# Side-chain swaps in a minibinder against the chloroplastic ATP synthase epsilon chain

Target, the chloroplastic ATP synthase epsilon chain: MTLNLCVLTPNRIVWDSEVKEIILSTNSGQIGVLANHAPIATAVDIGILKIRLANQWLTMALMGGFARIGNNEITILVNDAEKNSDIDPQEAQQTLEIAEANLRKAEGKRQTIEANLALRRARTRVEALNTI

Starting binder: NKKKKKMKKKLKKLEKLLKDVLKDVQKYLKEAVEKAEEKEEDDDENDEEEIEIALIEELIKILDRIKKSIKKIKKEIEEEEEEEEEQ

Co-folded model of the target and the binder:
Amino acid sequence: MTLNLCVLTPNRIVWDSEVKEIILSTNSGQIGVLANHAPIATAVDIGILKIRLANQWLTMALMGGFARIGNNEITILVNDAEKNSDIDPQEAQQTLEIAEANLRKAEGKRQTIEANLALRRARTRVEALNTI
Amino acid sequence: NKKKKKMKKKLKKLEKLLKDVLKDVQKYLKEAVEKAEEKEEDDDENDEEEIEIALIEELIKILDRIKKSIKKIKKEIEEEEEEEEEQ
């Protein structure tokens, strides 16, 4: 019994294969998805995607989007996705520091929202480096 | 040719994903907008709610970008077919 996962950004297919399980961060919390899961359509939070293969887990940082689950297929549409192995630790830390500074400097509602999104994304990339 | 076959397979997959997902995304967006409008009536300034709305707006942009990618791939396939006919 298998589950097919496809992770897309507007520019590329990031992942397209059979998996055993995923753990996905949604706007309502984390959900675990196995084969024969009931249909779900949900927003995907800025957060960690864990993918279970036969003998190992893989981790991706997701930058927010949408997921559709049904018929043993999972489609995840996101702004961006990075495997933890593809994240440069020094760049991720520098991006986090920049995002923190930009939030402190943010003026007005719109700029504050944008700074908070950037900070969440930067934190998620660092978190992906620390999660296996 | 192998490159053309790979492009057509990618196009077919993208079109299927868009068709299968579009109705669900549109329903979700409609419900999310309605929820946000109810909170505005309460005049509650909650940064977390505003961030959620911004993420929803980015979903619309993701869909638009995917539609553009599909259109670009279709145009590239049509141009290659025309060139092959011209020999």

All structures and binding effects described here are computed predictions, not experimental measurements.

## p.Leu55Phe + p.Ile66Pro

If p.Leu55Phe + p.Ile66Pro is introduced into the binder's second helix, binding is predicted to weaken. In the starting design, Leu55 packs against target Ile46 and Leu117, and Ile66 against target Leu77. The variant cannot be placed reliably on the target. Proline may disrupt the helix and phenylalanine may crowd its site, but their effects cannot be separated. The starting design remains the incumbent, the best so far.

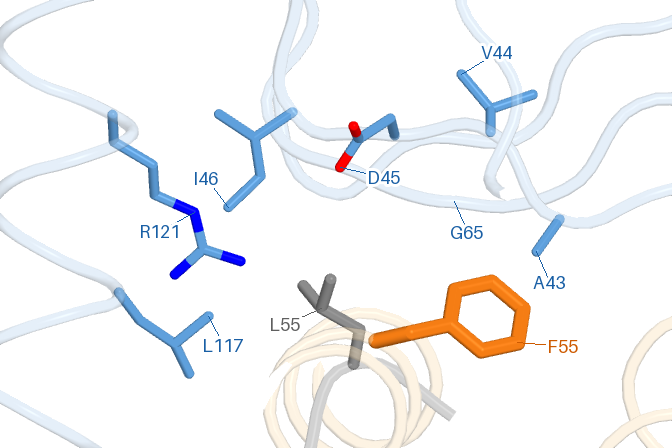
The p.Leu55Phe swap near target Ile46 and Leu117, laid onto the earlier pose, with the old side chain gray, the new one orange and target residues blue. Each close-up shows one of several predicted models, with close polar atoms joined by dashes; a bond that most other predictions lack is treated as absent in the text.

## p.Asp24Tyr

If we introduce p.Asp24Tyr into the first helix, we expect steady binding. Asp24 contacts target Ala41 and Phe66 and forms a salt bridge with target Arg68. Tyrosine instead hydrogen-bonds to target Asn27 and packs against Thr42, Ala43 and Phe66, while binder Val25 and Tyr28 lose their hold on that phenylalanine. Gains and losses appear to cancel, and the swap is not kept.

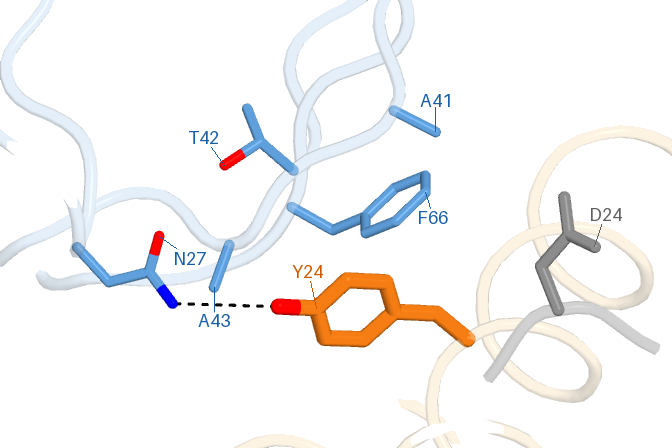
The p.Asp24Tyr swap near target Asn27, Thr42, Ala43 and Phe66, with the old binder laid onto the new pose.

## p.Lys13Leu + p.Leu14Ile

The predicted affinity conferred by p.Lys13Leu + p.Leu14Ile roughly equals that of the incumbent. In the first helix, Leu13 gives up the lysine's salt bridge to target Asp16 and finds no lasting partner. Ile14 preserves the packing on target Leu8 and adds Thr75. The salt bridge seems dispensable in this combination, but neither swap is retained.

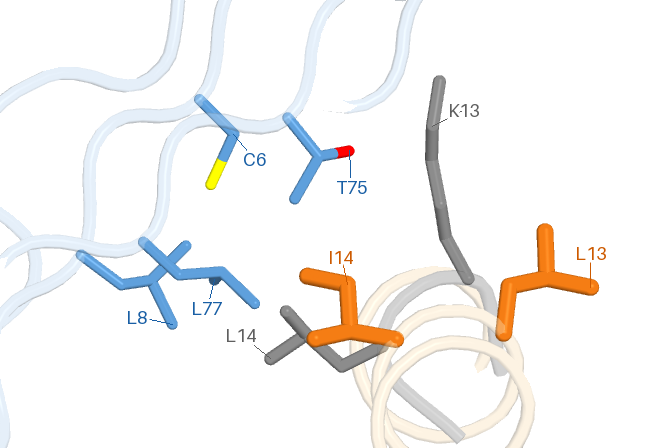
The p.Lys13Leu + p.Leu14Ile swaps with target Cys6, Leu8 and Thr75, the old binder laid onto the new pose.

## p.Leu59Phe

The binder bearing p.Leu59Phe is predicted to engage the target less tightly than the incumbent does. Leu59, in the second helix, rests on target Gly65 and Phe66; with phenylalanine, no trustworthy arrangement of the complex emerges. Packing against a glycine brings a side chain close to the target's backbone, probably leaving little room for a rigid ring. Leucine stays.

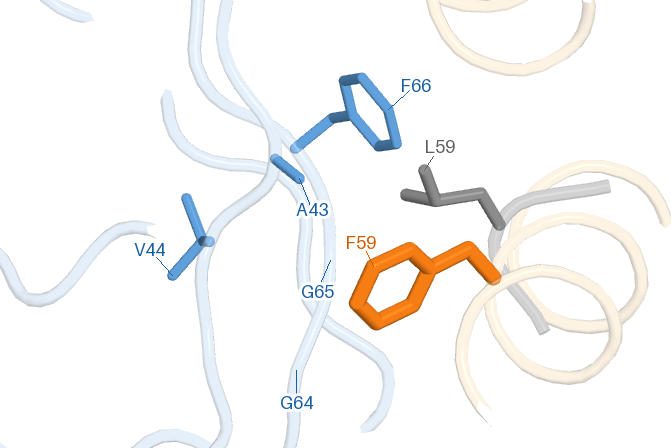
The p.Leu59Phe swap beside target Gly65 and Phe66.

## p.Ile62Thr

If p.Ile62Thr is introduced, binding is predicted to improve. Ile62, in the second helix, packs against target Pro10, Val78 and Asn79. Threonine lets go of Val78, keeps the other two and adds a hydrogen bond to Asn79. Its branched shape and hydroxyl plausibly suit this partly polar site. Elsewhere, binder Lys13 gains a salt bridge to target Glu73, while binder Glu52 loses a hydrogen bond to target Asn27. This variant becomes the incumbent.

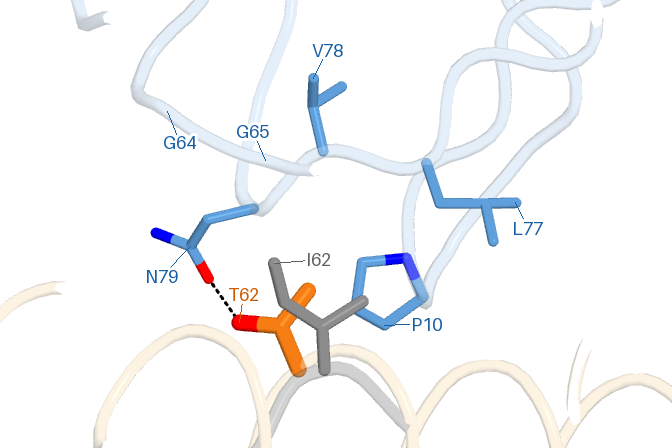
The p.Ile62Thr swap among target Pro10, Val78 and Asn79.

## p.Ser69Met

If we introduce p.Ser69Met farther along the second helix, the model predicts tighter binding. Serine hydrogen-bonds to the backbone of target Pro10, whereas methionine lies across target Pro10, Asn11 and Arg12. The broader packing of a long, flexible side chain apparently outweighs the lost bond. Met69 is carried forward with Thr62.

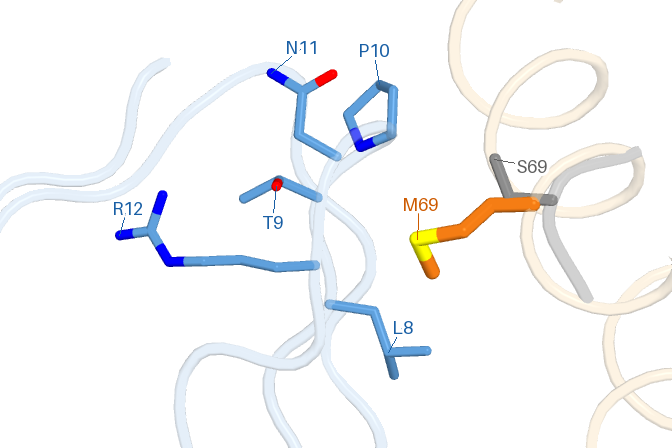
The p.Ser69Met swap beside target Pro10, Asn11 and Arg12.

## p.Leu18Arg

The predicted affinity conferred by p.Leu18Arg trails that of the incumbent by a wide margin. Leu18, in the first helix, packs against Leu77 on a target strand, and the arginine variant has no dependable docked structure. Forcing a charge into this hydrophobic contact is the likely cost. The swap is discarded.

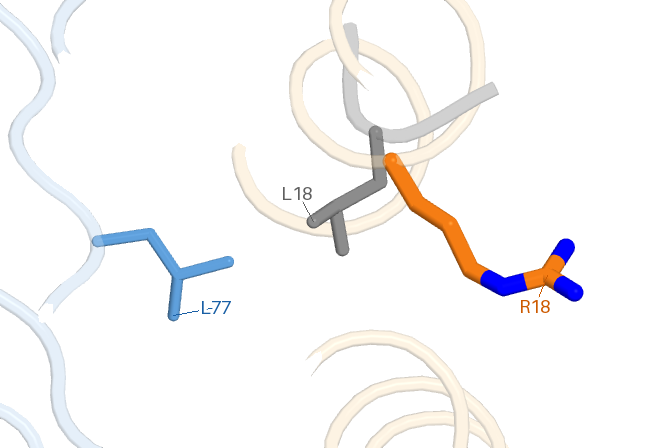
The p.Leu18Arg swap next to target Leu77.

## p.Leu14Lys + p.Met69Gly

The binder bearing p.Leu14Lys + p.Met69Gly is predicted to engage the target about as tightly as the incumbent does. Position 14 leaves target Leu8 to pack on Cys6 and form a salt bridge with Asp16. Gly69 only grazes target Pro10, but the binder shifts, and its Met7 takes up target Asn11 and Arg12. This rearrangement may compensate for removing Met69. The incumbent is unchanged.

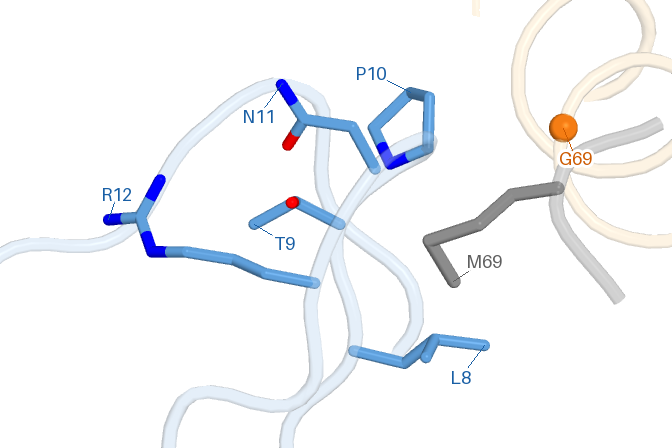
The p.Met69Gly swap near target Pro10, Asn11 and Arg12.

## p.Glu58Gln + p.Ile66Met

If p.Glu58Gln + p.Ile66Met is introduced into the second helix, binding is predicted to weaken greatly. Glu58 forms a salt bridge with target Arg121, which neutral glutamine scarcely reaches. Met66 keeps the isoleucine's contacts with target Leu8, Thr9, Pro10 and Leu77 and adds Val78. The lost charge pair is the more visible explanation, although methionine could also fit less well. Neither swap is kept.

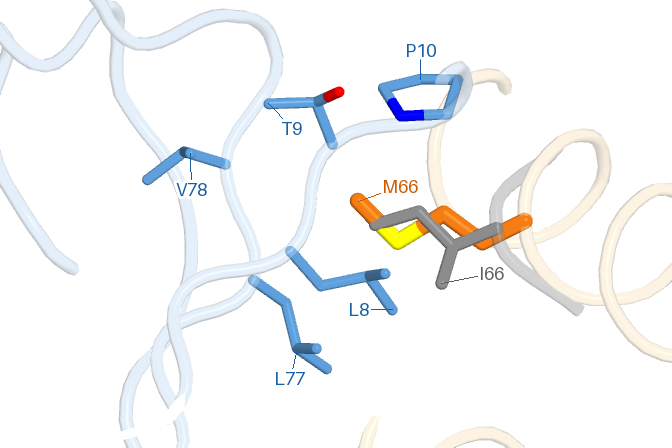
The p.Ile66Met swap among target Leu8, Thr9, Pro10, Leu77 and Val78.

## p.Asp47Tyr + p.Ile51Glu

If we introduce p.Asp47Tyr + p.Ile51Glu near the start of the second helix, we expect tighter binding. Asp47 hardly meets target Lys109, whereas tyrosine packs against both Lys109 and Thr112. Glu51 drops the isoleucine's contact with target Asn116, keeps Ile113 and Leu117, and adds a salt bridge to Arg120. Target Lys109 also exchanges a salt bridge with binder Glu50 for a hydrogen bond with binder Asn46. Added packing and charge pairing may both help on this basic target helix, and the pair enters the incumbent.

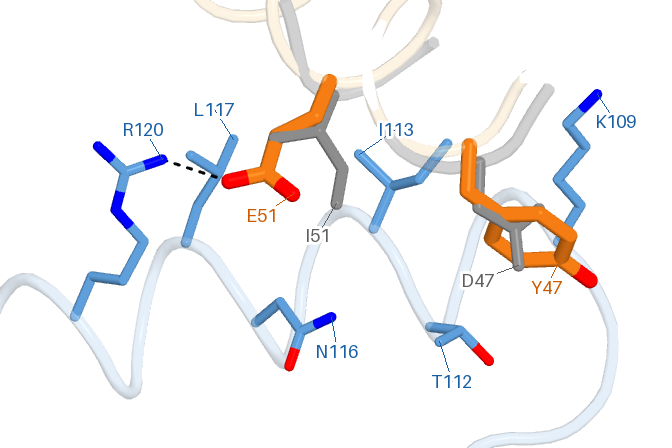
The p.Asp47Tyr + p.Ile51Glu swaps along target Lys109, Thr112, Ile113, Leu117 and Arg120.

## p.Asp24Glu

The predicted affinity conferred by p.Asp24Glu is about equal to the incumbent's. The longer acid loses the salt bridge to target Arg68 and only brushes that residue, Ala41 and Phe66. As with tyrosine, the result suggests that this salt bridge is not essential. Asp24 stays.

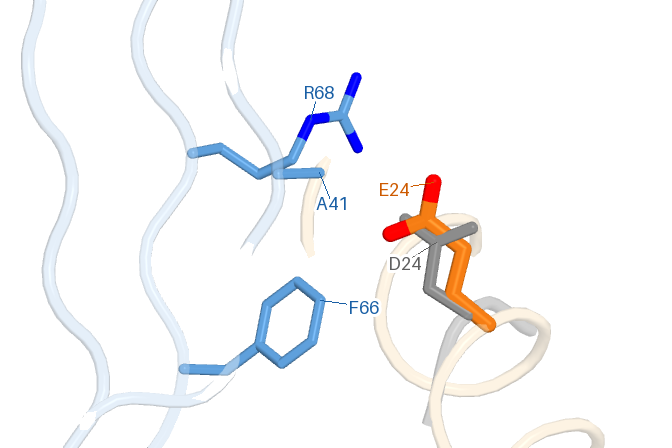
The p.Asp24Glu swap near target Ala41, Phe66 and Arg68.

## p.Leu55Met

The binder bearing p.Leu55Met is predicted to hold the target about as tightly as the incumbent does. Methionine packs against target Ile46 and Leu117 just as leucine does, so either flexible hydrophobic side chain seems adequate. Leu55 is retained.

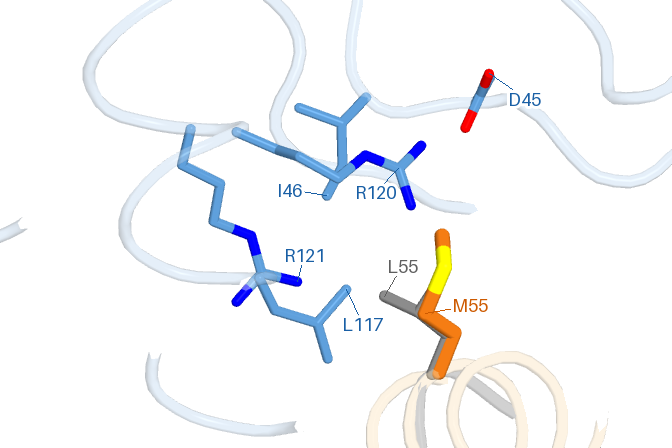
The p.Leu55Met swap beside target Ile46 and Leu117.

## p.Lys8Leu

If p.Lys8Leu is introduced early in the first helix, predicted binding stays about the same. Neither side chain makes persistent contact with the target, which probably explains the indifference. The swap is not adopted.

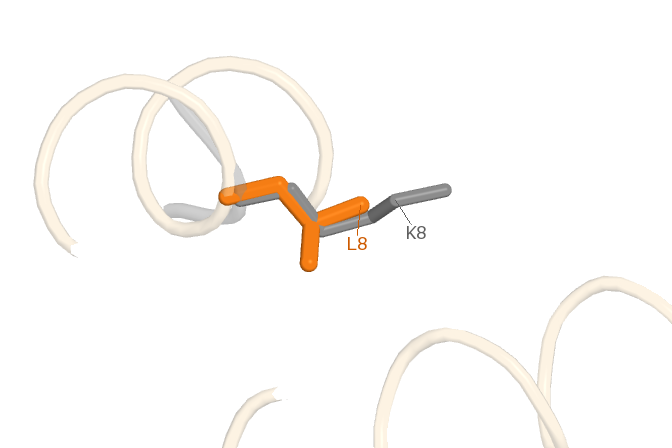
The p.Lys8Leu swap, with no target residue close enough to be drawn.

## p.Asp20Glu

If we introduce p.Asp20Glu into the first helix, the model predicts steady binding. Aspartate lies at the edge of contact with target Arg68, and the longer glutamate forms a salt bridge with it. The new pairing brings no clear benefit, perhaps because water competes for both charges. Asp20 remains.

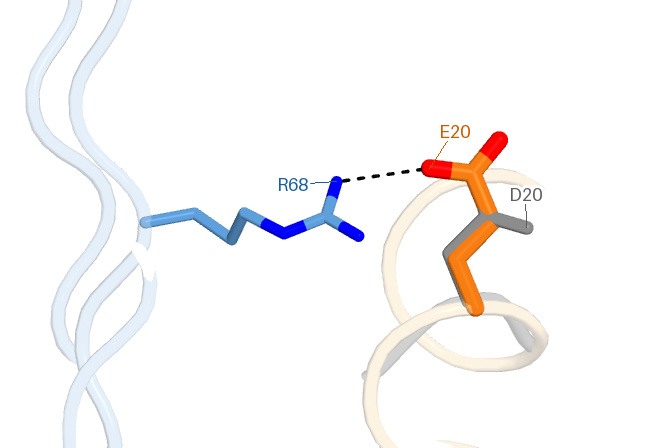
The p.Asp20Glu swap beside target Arg68.

## p.Asp20Asn

The predicted affinity conferred by p.Asp20Asn trails that of the incumbent. Asparagine loses even the aspartate's marginal contact with target Arg68. Since both acids perform alike, a negative charge near this arginine may matter more than a formed salt bridge. The swap is rejected.

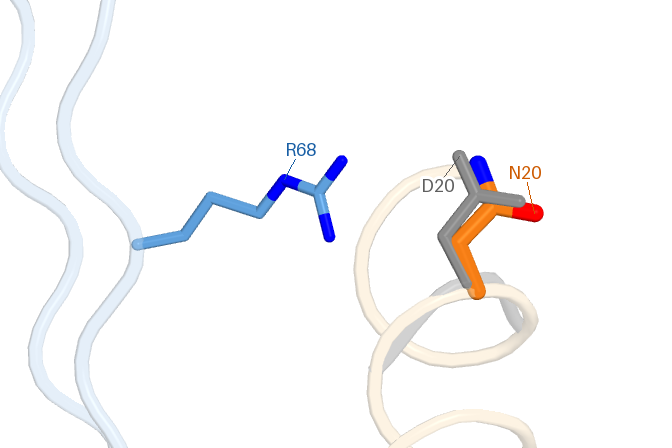
The p.Asp20Asn swap near target Arg68.

## p.Glu51Asp

The binder bearing p.Glu51Asp is predicted to engage the target less tightly than the incumbent does. Aspartate keeps the charge but is one methylene shorter, and it only skims target Ile113, Asn116, Leu117 and Arg120. Both the packing and the salt bridge of Glu51 fade, suggesting that reach matters here. Glutamate is kept.

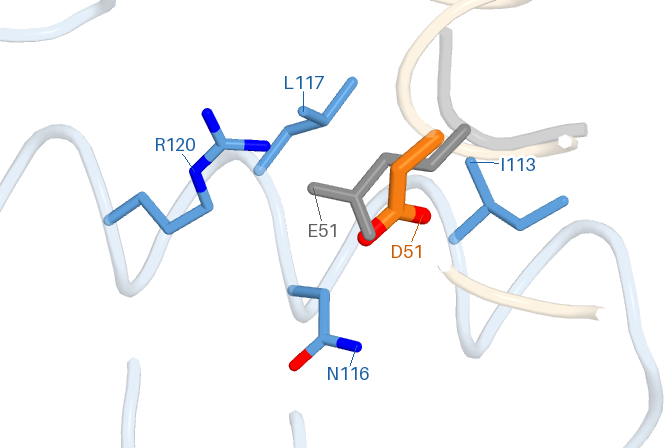
The p.Glu51Asp swap facing target Ile113, Asn116, Leu117 and Arg120.

## p.Glu51Tyr

If p.Glu51Tyr is introduced, binding is predicted to weaken. Tyrosine packs against target Ile113 and Leu117 but offers Arg120 a hydrogen bond in place of a salt bridge. Binder Tyr47 gains contacts, yet binder Val21 loses target Leu77, and binder Val25 and Tyr28 lose target Phe66. The missing charge, or bulk that unsettles the first helix, could be responsible. Glu51 again stays.

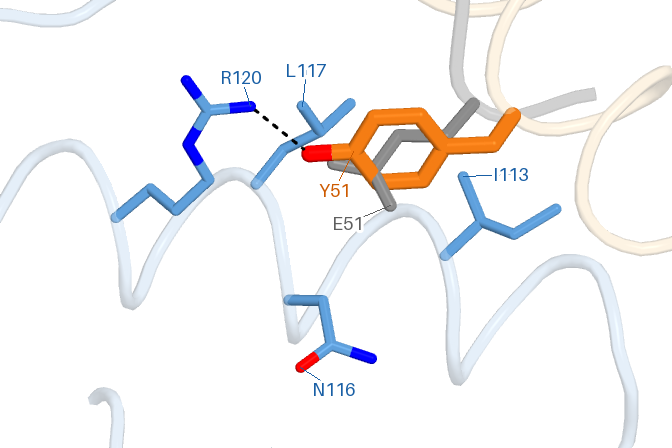
The p.Glu51Tyr swap facing target Ile113, Leu117 and Arg120.

## p.Leu14Ala + p.Ile70Asp

If we introduce p.Leu14Ala + p.Ile70Asp, we expect much looser binding. Ala14 loses the leucine's packing on target Leu8 and only grazes target Ile13. In the second helix, Asp70 loses the isoleucine's light contact with Leu8. The binder shifts, with its Lys13 moving from target Glu73 to Asp16 and its Lys10 leaving Asp16. Uncovering Leu8 while placing a charge nearby may explain the decline, but neither swap is tested alone, and position 14 tolerates lysine in another pairing. Both are discarded.

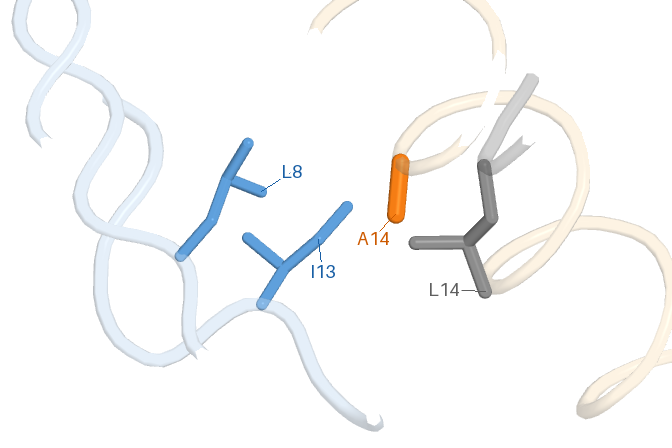
The p.Leu14Ala swap near target Leu8 and Ile13, with the old binder laid onto the new pose.

## Final design

The best design overall carries p.Asp47Tyr + p.Ile51Glu + p.Ile62Thr + p.Ser69Met. It is predicted to bind far better than the starting design, and its interface is modelled with confidence.

Final binder: NKKKKKMKKKLKKLEKLLKDVLKDVQKYLKEAVEKAEEKEEDDDENYEEEEEIALIEELIKTLDRIKKMIKKIKKEIEEEEEEEEEQ

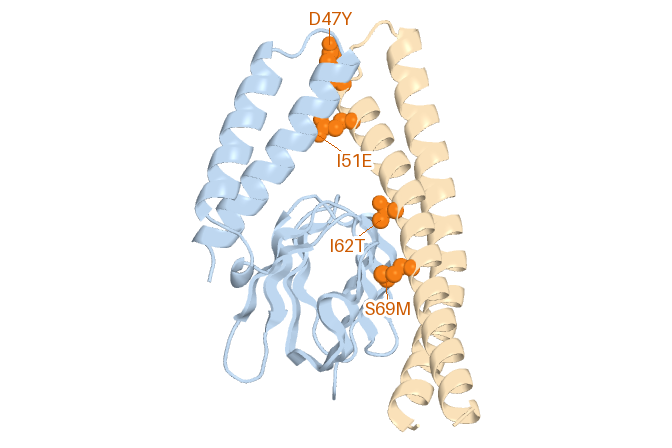
The whole final complex, with the target pale blue, the binder pale orange and side chains that differ from the start as orange spheres.

## What the predictions favor

The predictions favor a hydrophobic center of aliphatic side chains. Binder Leu18, Val21, Leu63 and Ile66 cover target Leu77, while binder Val21, Val25, Tyr28 and Leu59 cover target Phe66. Binder Leu14 rests on target Leu8, and leucine or methionine at 55 suits target Ile46 and Leu117. Along the target's Pro10 loop, the preference is for threonine at binder position 62, which also hydrogen-bonds to target Asn79, and methionine at 69.

The basic target helix favors acids with enough reach: binder Glu51 for target Arg120 and, less certainly, binder Glu58 for target Arg121. Binder Tyr47 adds packing on target Lys109 and Thr112, though its contribution is not isolated. Either acid serves at binder position 20, near target Arg68, and positions 8 and 24 tolerate the swaps tried.

The changes to avoid in the binder are arginine at 18, phenylalanine at 59, asparagine at 20, and aspartate or tyrosine at 51. The predictions also disfavor three pairs whose members cannot be blamed individually: Phe55 with Pro66, Gln58 with Met66, and Ala14 with Asp70.